Fitting a minibinder to a TetR-family regulator

The target is a Bacillales protein containing a Firmicutes-type TetR transcriptional regulator C-terminal domain: MNELRKLCASAAELDFKEGNVIWFKYFESNYLFFSTMLTSKGASAFRSKFLELVIEELKGEVNITEGKNQGLSKDVILTFFGSAIVGVVESYFTKGIPDPPHVAAEQLGILLDRNL

The starting binder is a 64-residue helical miniprotein: MDEEIEKAILEAMRNAIEEVRKNPGAADKGPVKSLVKLVYPYVPAGGPEMREVFKELLEVLRKS

Predicted complex (target, then binder):
Amino acid sequence: MNELRKLCASAAELDFKEGNVIWFKYFESNYLFFSTMLTSKGASAFRSKFLELVIEELKGEVNITEGKNQGLSKDVILTFFGSAIVGVVESYFTKGIPDPPHVAAEQLGILLDRNL
Amino acid sequence: MDEEIEKAILEAMRNAIEEVRKNPGAADKGPVKSLVKLVYPYVPAGGPEMREVFKELLEVLRKS
């Protein structure tokens, strides 16, 4: 019984790629919104709100305190990965011709799988 | 409010409304729900169009 539960949890924890594709397609479809808000005079406030939402989503998708980062502070894990995700998203909007969403999502997903 | 910011917010909300109408499952996805949280602080400072489009966005999310 415990082995089946472990197997199910492991499978759920290993698939960031599908979620990232949905998010990067959303970013591509709303390129003007994100590029405007992230480069505007109010960008600091917008970035802080966006980071808050990314951390909230990260909490909801994986149990980040029971895997490869077991024993680390939950706040440290969330801040580290949340900030890294926001940094990658900002890079997506600052490139001249953005990568296709599946490429950007796959790269981010591999990084998250390797470290979460 | 800055006209460029208001235009960008309106476009994002209209895109989300269209997406939910085409694909009702999109309403349950994190990106669309997150848009509401990102734009709602700007709605009071916007014009009548901002309020009307925001109302429409909330309605399509409620019905989905």
């Amino acid at each position: 019984m415990n082995e089946l539960r472990k197997l199910c949890a492991s499978a759920a924890e290993l698939d960031f790629k599908e979620g990232n594709v949905i998010w990067f397609k959303y970013f591509e479809s709303n390129y003007l919104f994100f590029s405007t808000m992230l480069t505007s005079k109010g960008a600091s406030a917008f970035r802080s709100k966006f980071l808050e939402l990314v951390i909230e989503e990260l909490k909801g998708e994986v149990n980040i305190t029971e895997g490869k980062n077991q024993g680390l502070s939950k706040d440290v894990i969330l801040t580290f990965f949340g900030s890294a995700i926001v940094g990658v998203v900002e890079s997506y909007f600052t490139k001249g011709i953005p990568d296709p969403p599946h490429v950007a999502a796959e790269q981010l997903g591999i990084l998250l799988d390797r470290n979460l | 409010m800055d006209e460029e910011i208001e235009k960008a917010i309106l476009e994002a909300m209209r895109n989300a409304i269209e997406e939910v109408r085409k694909n009702p499952g999109a309403a349950d996805k994190g990106p669309v729900k997150s848009l509401v949280k990102l734009v709602y602080p700007y709605v009071p400072a916007g014009g009548p169009e901002m309020r009307e489009v925001f109302k429409e966005l909330l309605e399509v999310l409620r019905k989905s």

The site is mostly helical and rich in nonpolar and aromatic side chains, including target W23, Y26, F33, F34, M37, F46, F50 and L53. Target N30, T36, S40, K49 and E56 add polar and charged groups. The binder meets this surface with its first two helices.

Every structure and binding effect here comes from computation, and none has been measured. Each round starts from the best design so far, and changes always refer to binder residues.

Q: What does I5V, in the first helix, do?

A: It is predicted to improve binding and is carried forward. Isoleucine lies against target M37 and S40, while the shorter valine keeps only M37. Binder E4 also eases away from target T36. These lost contacts do not explain the gain.

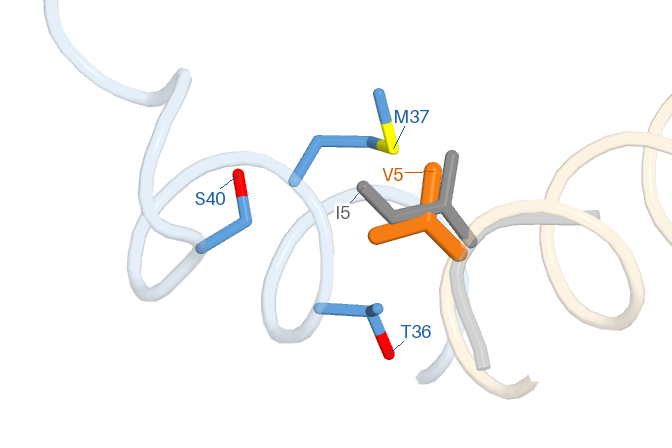
I5V with target T36, M37 and S40, showing the old side chain in gray, the new one in orange and target residues in blue. Only one of the repeated predictions is pictured each time, with dashes for its possible hydrogen bonds; a bond that most other predictions lack is treated as absent in the text.

Q: How does P31L fare in the second helix?

A: The variant is predicted to bind more weakly, so proline stays. Leucine retains proline's contacts with target W23 and Y26 but gives up I22. Elsewhere, binder L38 gains target F33, while binder N15 loses its hydrogen bond to target N30. Either loss could contribute.

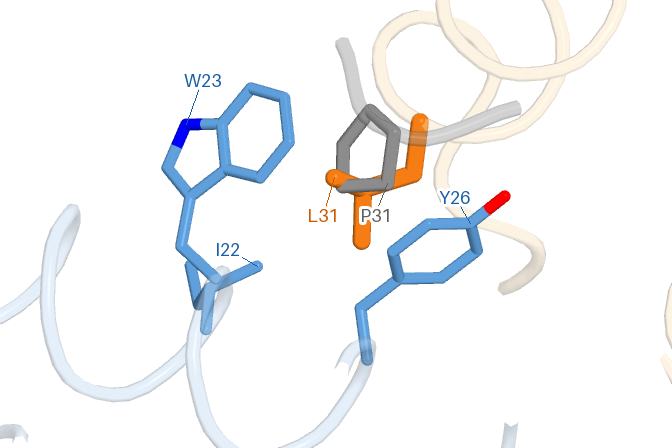
P31L beside target I22, W23 and Y26.

Q: What about E11R in the first helix with Y42L in the second?

A: Together they are predicted to impair binding severely and are dropped. Binder position 11 only grazes target L32 with either charge. Tyrosine 42 rests on target M37, which leucine hardly reaches, and the hydrogen bond from binder N15 to target N30 disappears. Losing an aromatic ring against methionine is a plausible cost, though neither change is tested alone.

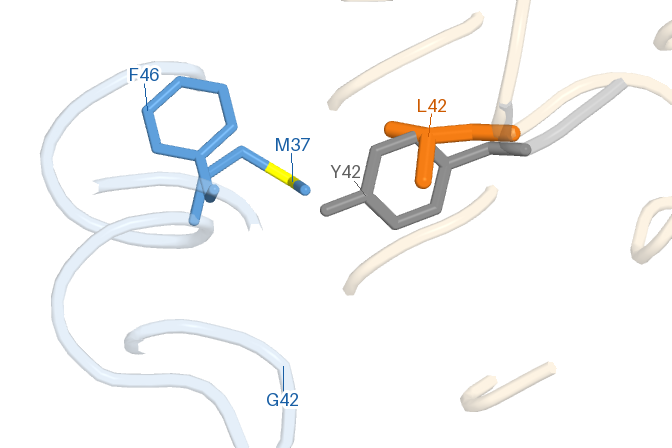
Y42L with target M37, G42 and F46.

Q: What happens with I9Y in the first helix and L38Q in the second?

A: Predicted binding is far weaker, and the pair is discarded. Binder I9 ordinarily touches target M37, while binder L38 nestles among target F46, K49, F50 and L53. The variant cannot be placed reliably, so its contacts are unknown. A polar amide may suit that greasy pocket poorly, or tyrosine may be too bulky.

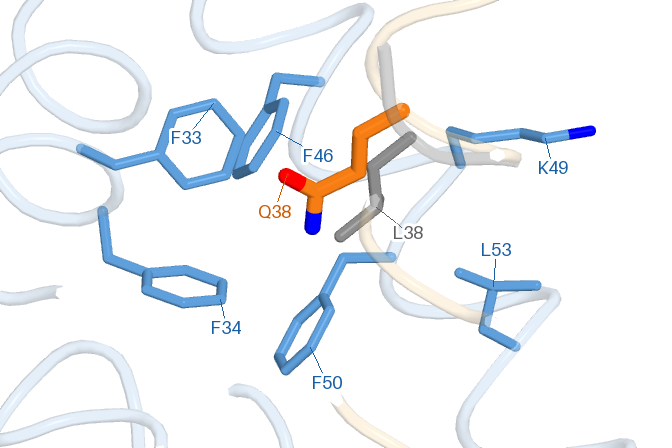
L38Q laid onto the earlier design's pose, among target F33, F34, F46, K49, F50 and L53.

Q: How do S34N and L38R, both in the second helix, compare?

A: This design is predicted to bind much more weakly and is set aside. Before the changes, binder S34 meets target W23 and binder L38 fills its pocket; afterward, no dependable arrangement emerges. Burying arginine's charge among phenylalanines is probably costly, although asparagine may share the blame.

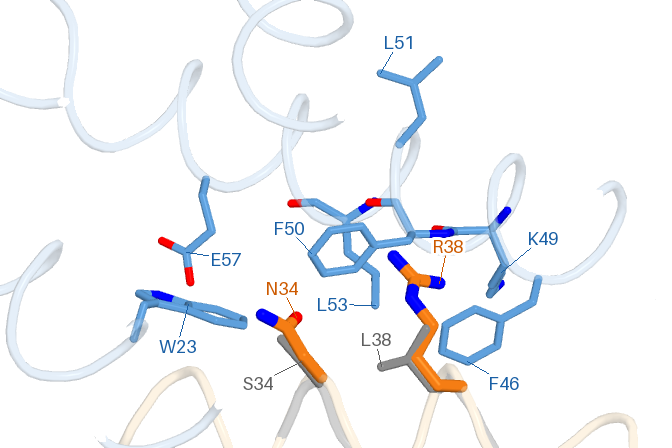
L38R and S34N laid onto the earlier design's pose, near target W23, F46, K49, F50 and L53.

Q: What comes of pairing A8L, in the first helix, with L38M?

A: The pair is predicted to impair binding greatly, and neither is kept. Binder A8 normally sits against target T36, and leucine may crowd that spot. Methionine keeps position 38 hydrophobic but lacks leucine's branched shape. With the variant's placement uncertain, both explanations remain guesses.

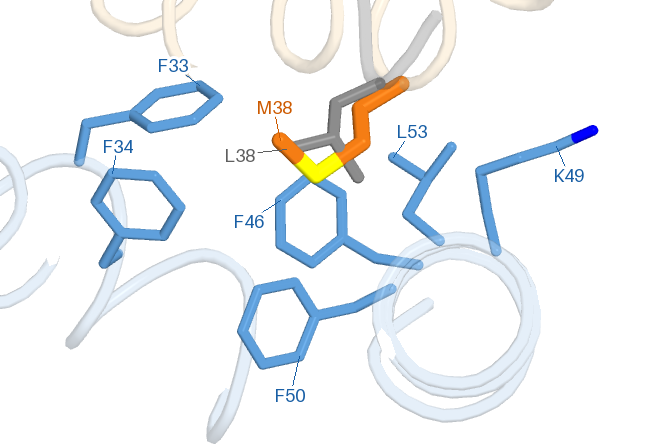
L38M among target F33, F34, F46, K49, F50 and L53.

Q: And A12L in the first helix, together with S34G?

A: Much weaker binding is predicted, so both are left behind. Leucine 12 adds target N30 to alanine's contact with F33, while glycine 34 loses target W23 and only brushes L53. Binder L35 and K37 also lose their contacts with target F33 and L53, respectively. Leucine may displace its neighbors, and flexible glycine may loosen the second helix.

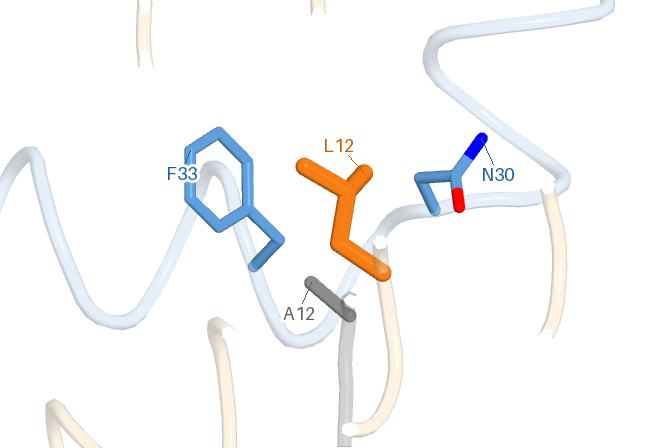
A12L next to target N30 and F33.

Q: What do E4D and A8P do in the first helix?

A: Predicted binding is essentially unchanged, and they are not adopted. Either acid at position 4 just skims target T36. Proline 8 keeps T36 and adds target L32 and F33. Binder P31 gains a backbone hydrogen bond to target Y26, and binder Y42 reaches target F46. Proline's tendency to strain helices might offset these additions.

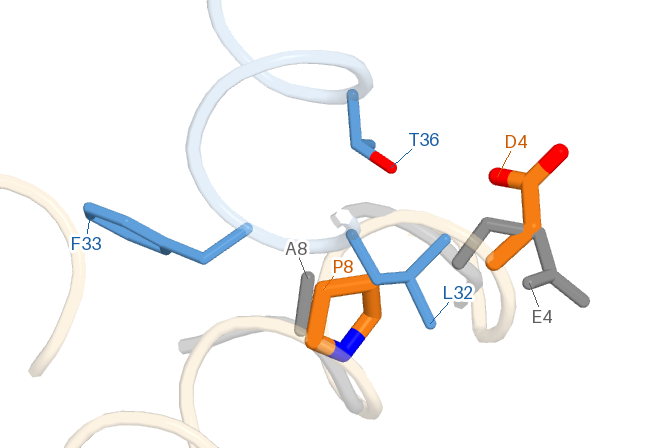
A8P and E4D with target L32, F33 and T36.

Q: What does E4D do alone?

A: It leaves predicted binding about level, so glutamate stays. Both side chains make only glancing contact with target T36, which suggests that their length matters little. By inference, A8P is roughly neutral too.

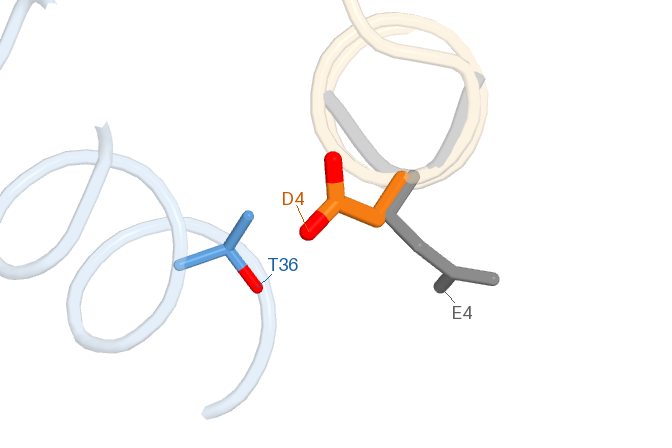
E4D beside target T36.

Q: How does the second helix take L35K?

A: The binder is predicted to bind far more weakly, and leucine is retained. Leucine lies against target F33, whereas the lysine variant has no trustworthy placement. This isolated change suggests that a charge is poorly tolerated beside that aromatic ring.

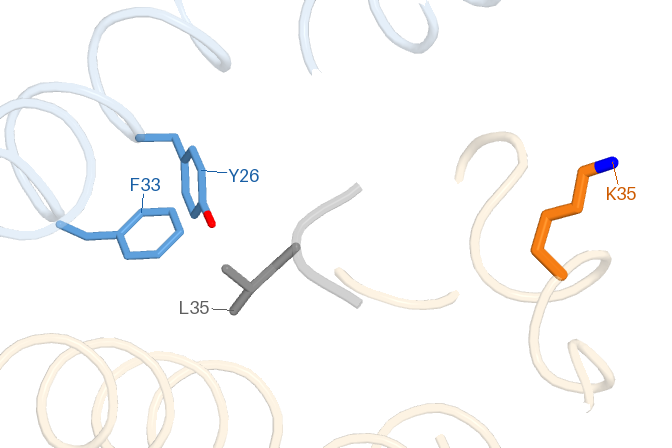
L35K laid onto the earlier design's pose, with target Y26 and F33.

Q: What follows from A16N, in the first helix, plus S34F?

A: This design is predicted to bind more tightly, and both changes join I5V in the best design so far. Alanine 16 has no lasting contact, but asparagine hydrogen-bonds to target Y26 and N30 and leans on Y26. Phenylalanine 34 keeps serine's contact with target W23 and extends to target F34, F50 and L53.

The binder shifts, and its N15 loses the hydrogen bond to target N30. Asparagine 16 seems to take over that polar role while the new ring covers a hydrophobic patch, but their contributions cannot be separated.

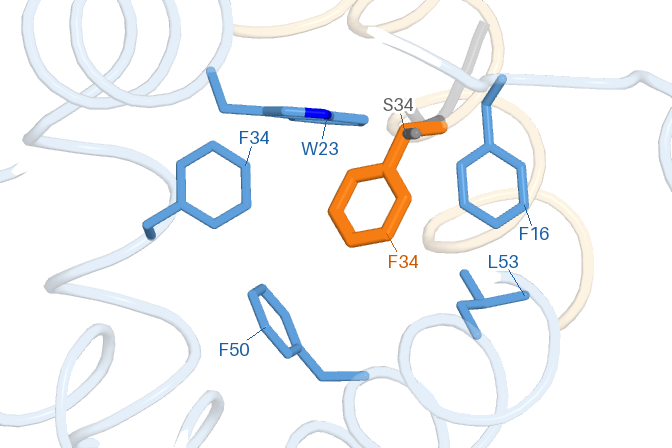
S34F with target F16, W23, F34, F50 and L53, the old binder laid onto the new pose.

Q: What happens when P31L accompanies K37R in the second helix?

A: Binding is predicted to hold steady, and neither is taken up. Arginine preserves lysine's contact with target L53 and salt bridge to target E56. Leucine 31 keeps target W23 and Y26, adding a backbone hydrogen bond to Y26, and binder L38 gains target F33. P31L may cost less now because binder N15's hydrogen bond is already gone, though K37R clouds the comparison.

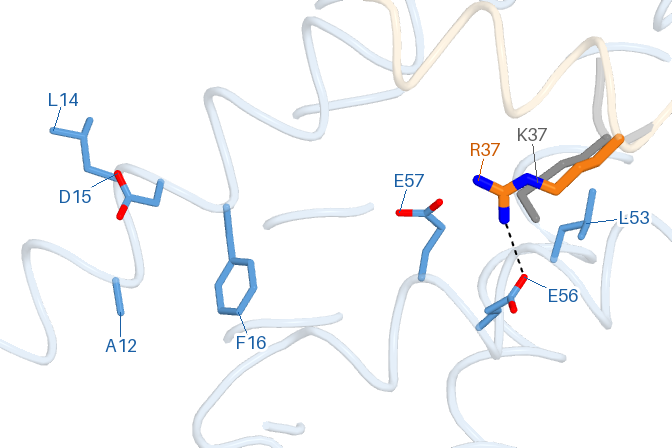
K37R near target D15, F16, L53, E56 and E57.

Q: And P31L combined with L35M?

A: There is little difference in predicted binding, so the best design so far stands. Leucine 31 makes the same contacts as in the previous round. Methionine 35 keeps target F33 and adds target Y26, N30 and F34. Binder F34 reaches target E57, while binder L38 trades target K49 for F33. Position 35 appears to accept another hydrophobic side chain, without clear benefit from the broader contact.

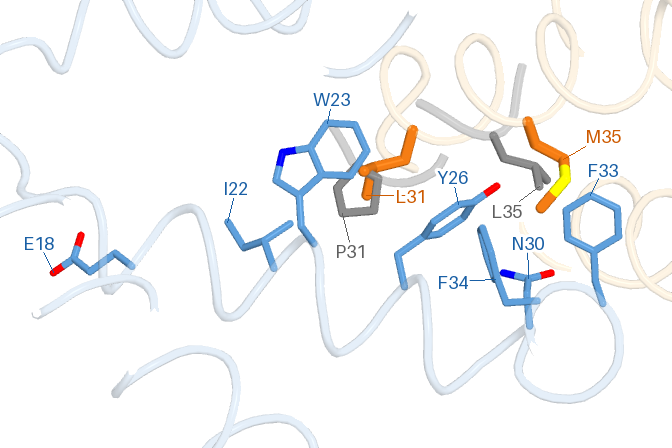
P31L and L35M with target I22, W23, Y26, N30, F33 and F34.

Q: How does K37R fare with V39A, also in the second helix?

A: The variant is predicted to bind about as well and is not kept. Arginine again holds target L53 and E56. Alanine 39 loses valine's contact with target F33, but binder L38 picks up that ring, perhaps compensating.

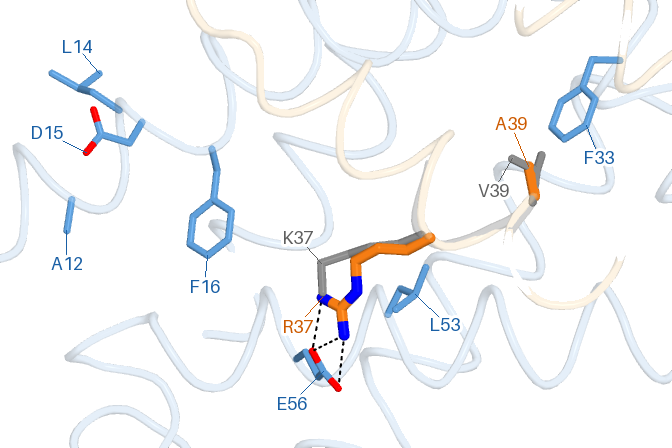
K37R and V39A with target F16, F33, L53 and E56.

Q: What about L38F and Y40F in the second helix?

A: They are predicted to impair binding sharply and are rejected. Phenylalanine 38 keeps target F34, F46, K49, F50 and L53 and adds F33, while position 40 loses its faint touch on target K49. The binder moves, possibly to accommodate the larger ring at 38, although an effect of Y40F cannot be excluded.

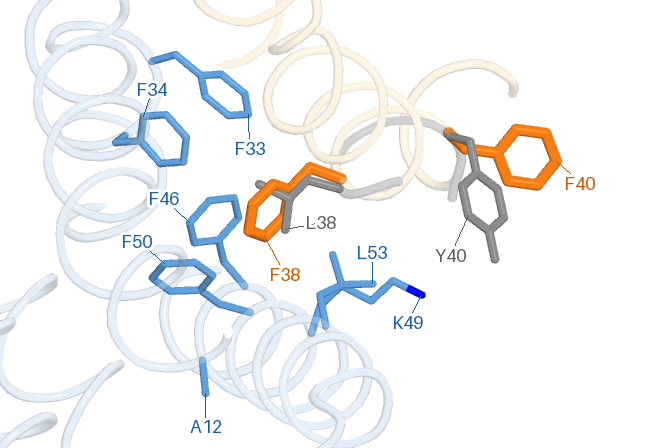
L38F and Y40F among target F33, F34, F46, K49, F50 and L53.

Q: What results from A12Y with K55H, in the third helix?

A: The design is predicted to bind more weakly, and both are dropped. Tyrosine 12 keeps target F33, reaches N30 and Y26, and hydrogen-bonds to Y26. However, the binder shifts and its L35 leaves target F33. Position 55 has no consistent contact either way, making tyrosine the likelier cause.

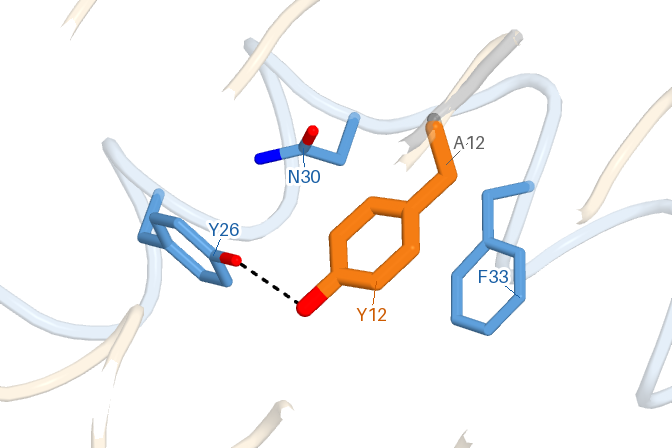
A12Y with target Y26, N30 and F33, the old binder laid onto the new pose.

Q: What does A12F do by itself?

A: It is predicted to impair binding, so alanine stays. The ring touches target N30 as well as F33, and binder V32 and F34 gain target Y26 and V54, respectively. Yet binder L35 slips from target F33 to target F34. Every enlargement tried at position 12 coincides with L35 leaving F33, which suggests crowding around that ring.

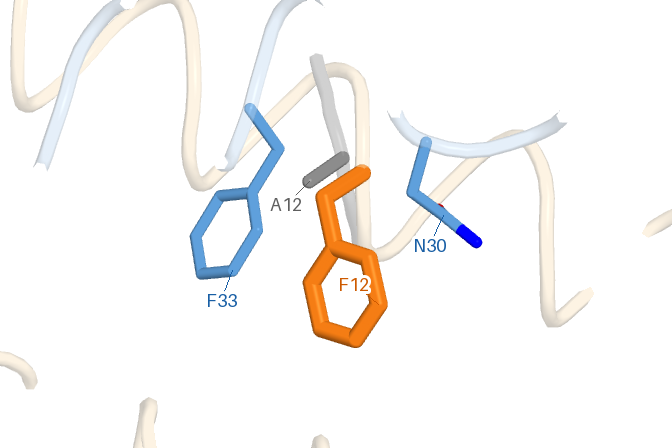
A12F beside target N30 and F33.

The best design overall carries I5V, A16N and S34F, has a confidently modelled interface, and is predicted to bind far more tightly than the start: MDEEVEKAILEAMRNNIEEVRKNPGAADKGPVKFLVKLVYPYVPAGGPEMREVFKELLEVLRKS

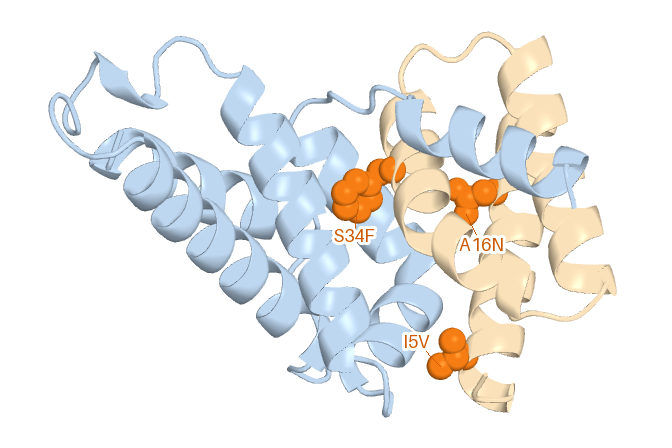
The whole final complex, with the target pale blue, the binder pale orange and side chains that differ from the start as orange spheres.

For this target, the predictions favor a closely fitted hydrophobic face with polar partners alongside. On the binder's second helix, that means leucine 38 in the pocket around target F46, F50 and L53, leucine or methionine 35 on target F33, and probably tyrosine 42 on target M37. Phenylalanine 34 against target W23 and its neighbors is favored jointly with first-helix asparagine 16, which hydrogen-bonds to target Y26 and N30. Lysine or arginine at 37 can pair with target E56. Elsewhere on the first helix, the predictions prefer compact residues: valine at 5 and alanine at 12.

They argue against lysine at 35 and bulk at 12. Replacing leucine 38 also looks risky, although it is only ever changed alongside another residue. Extra contacts alone are a poor guide here, especially when they come at the expense of a neighbor's fit.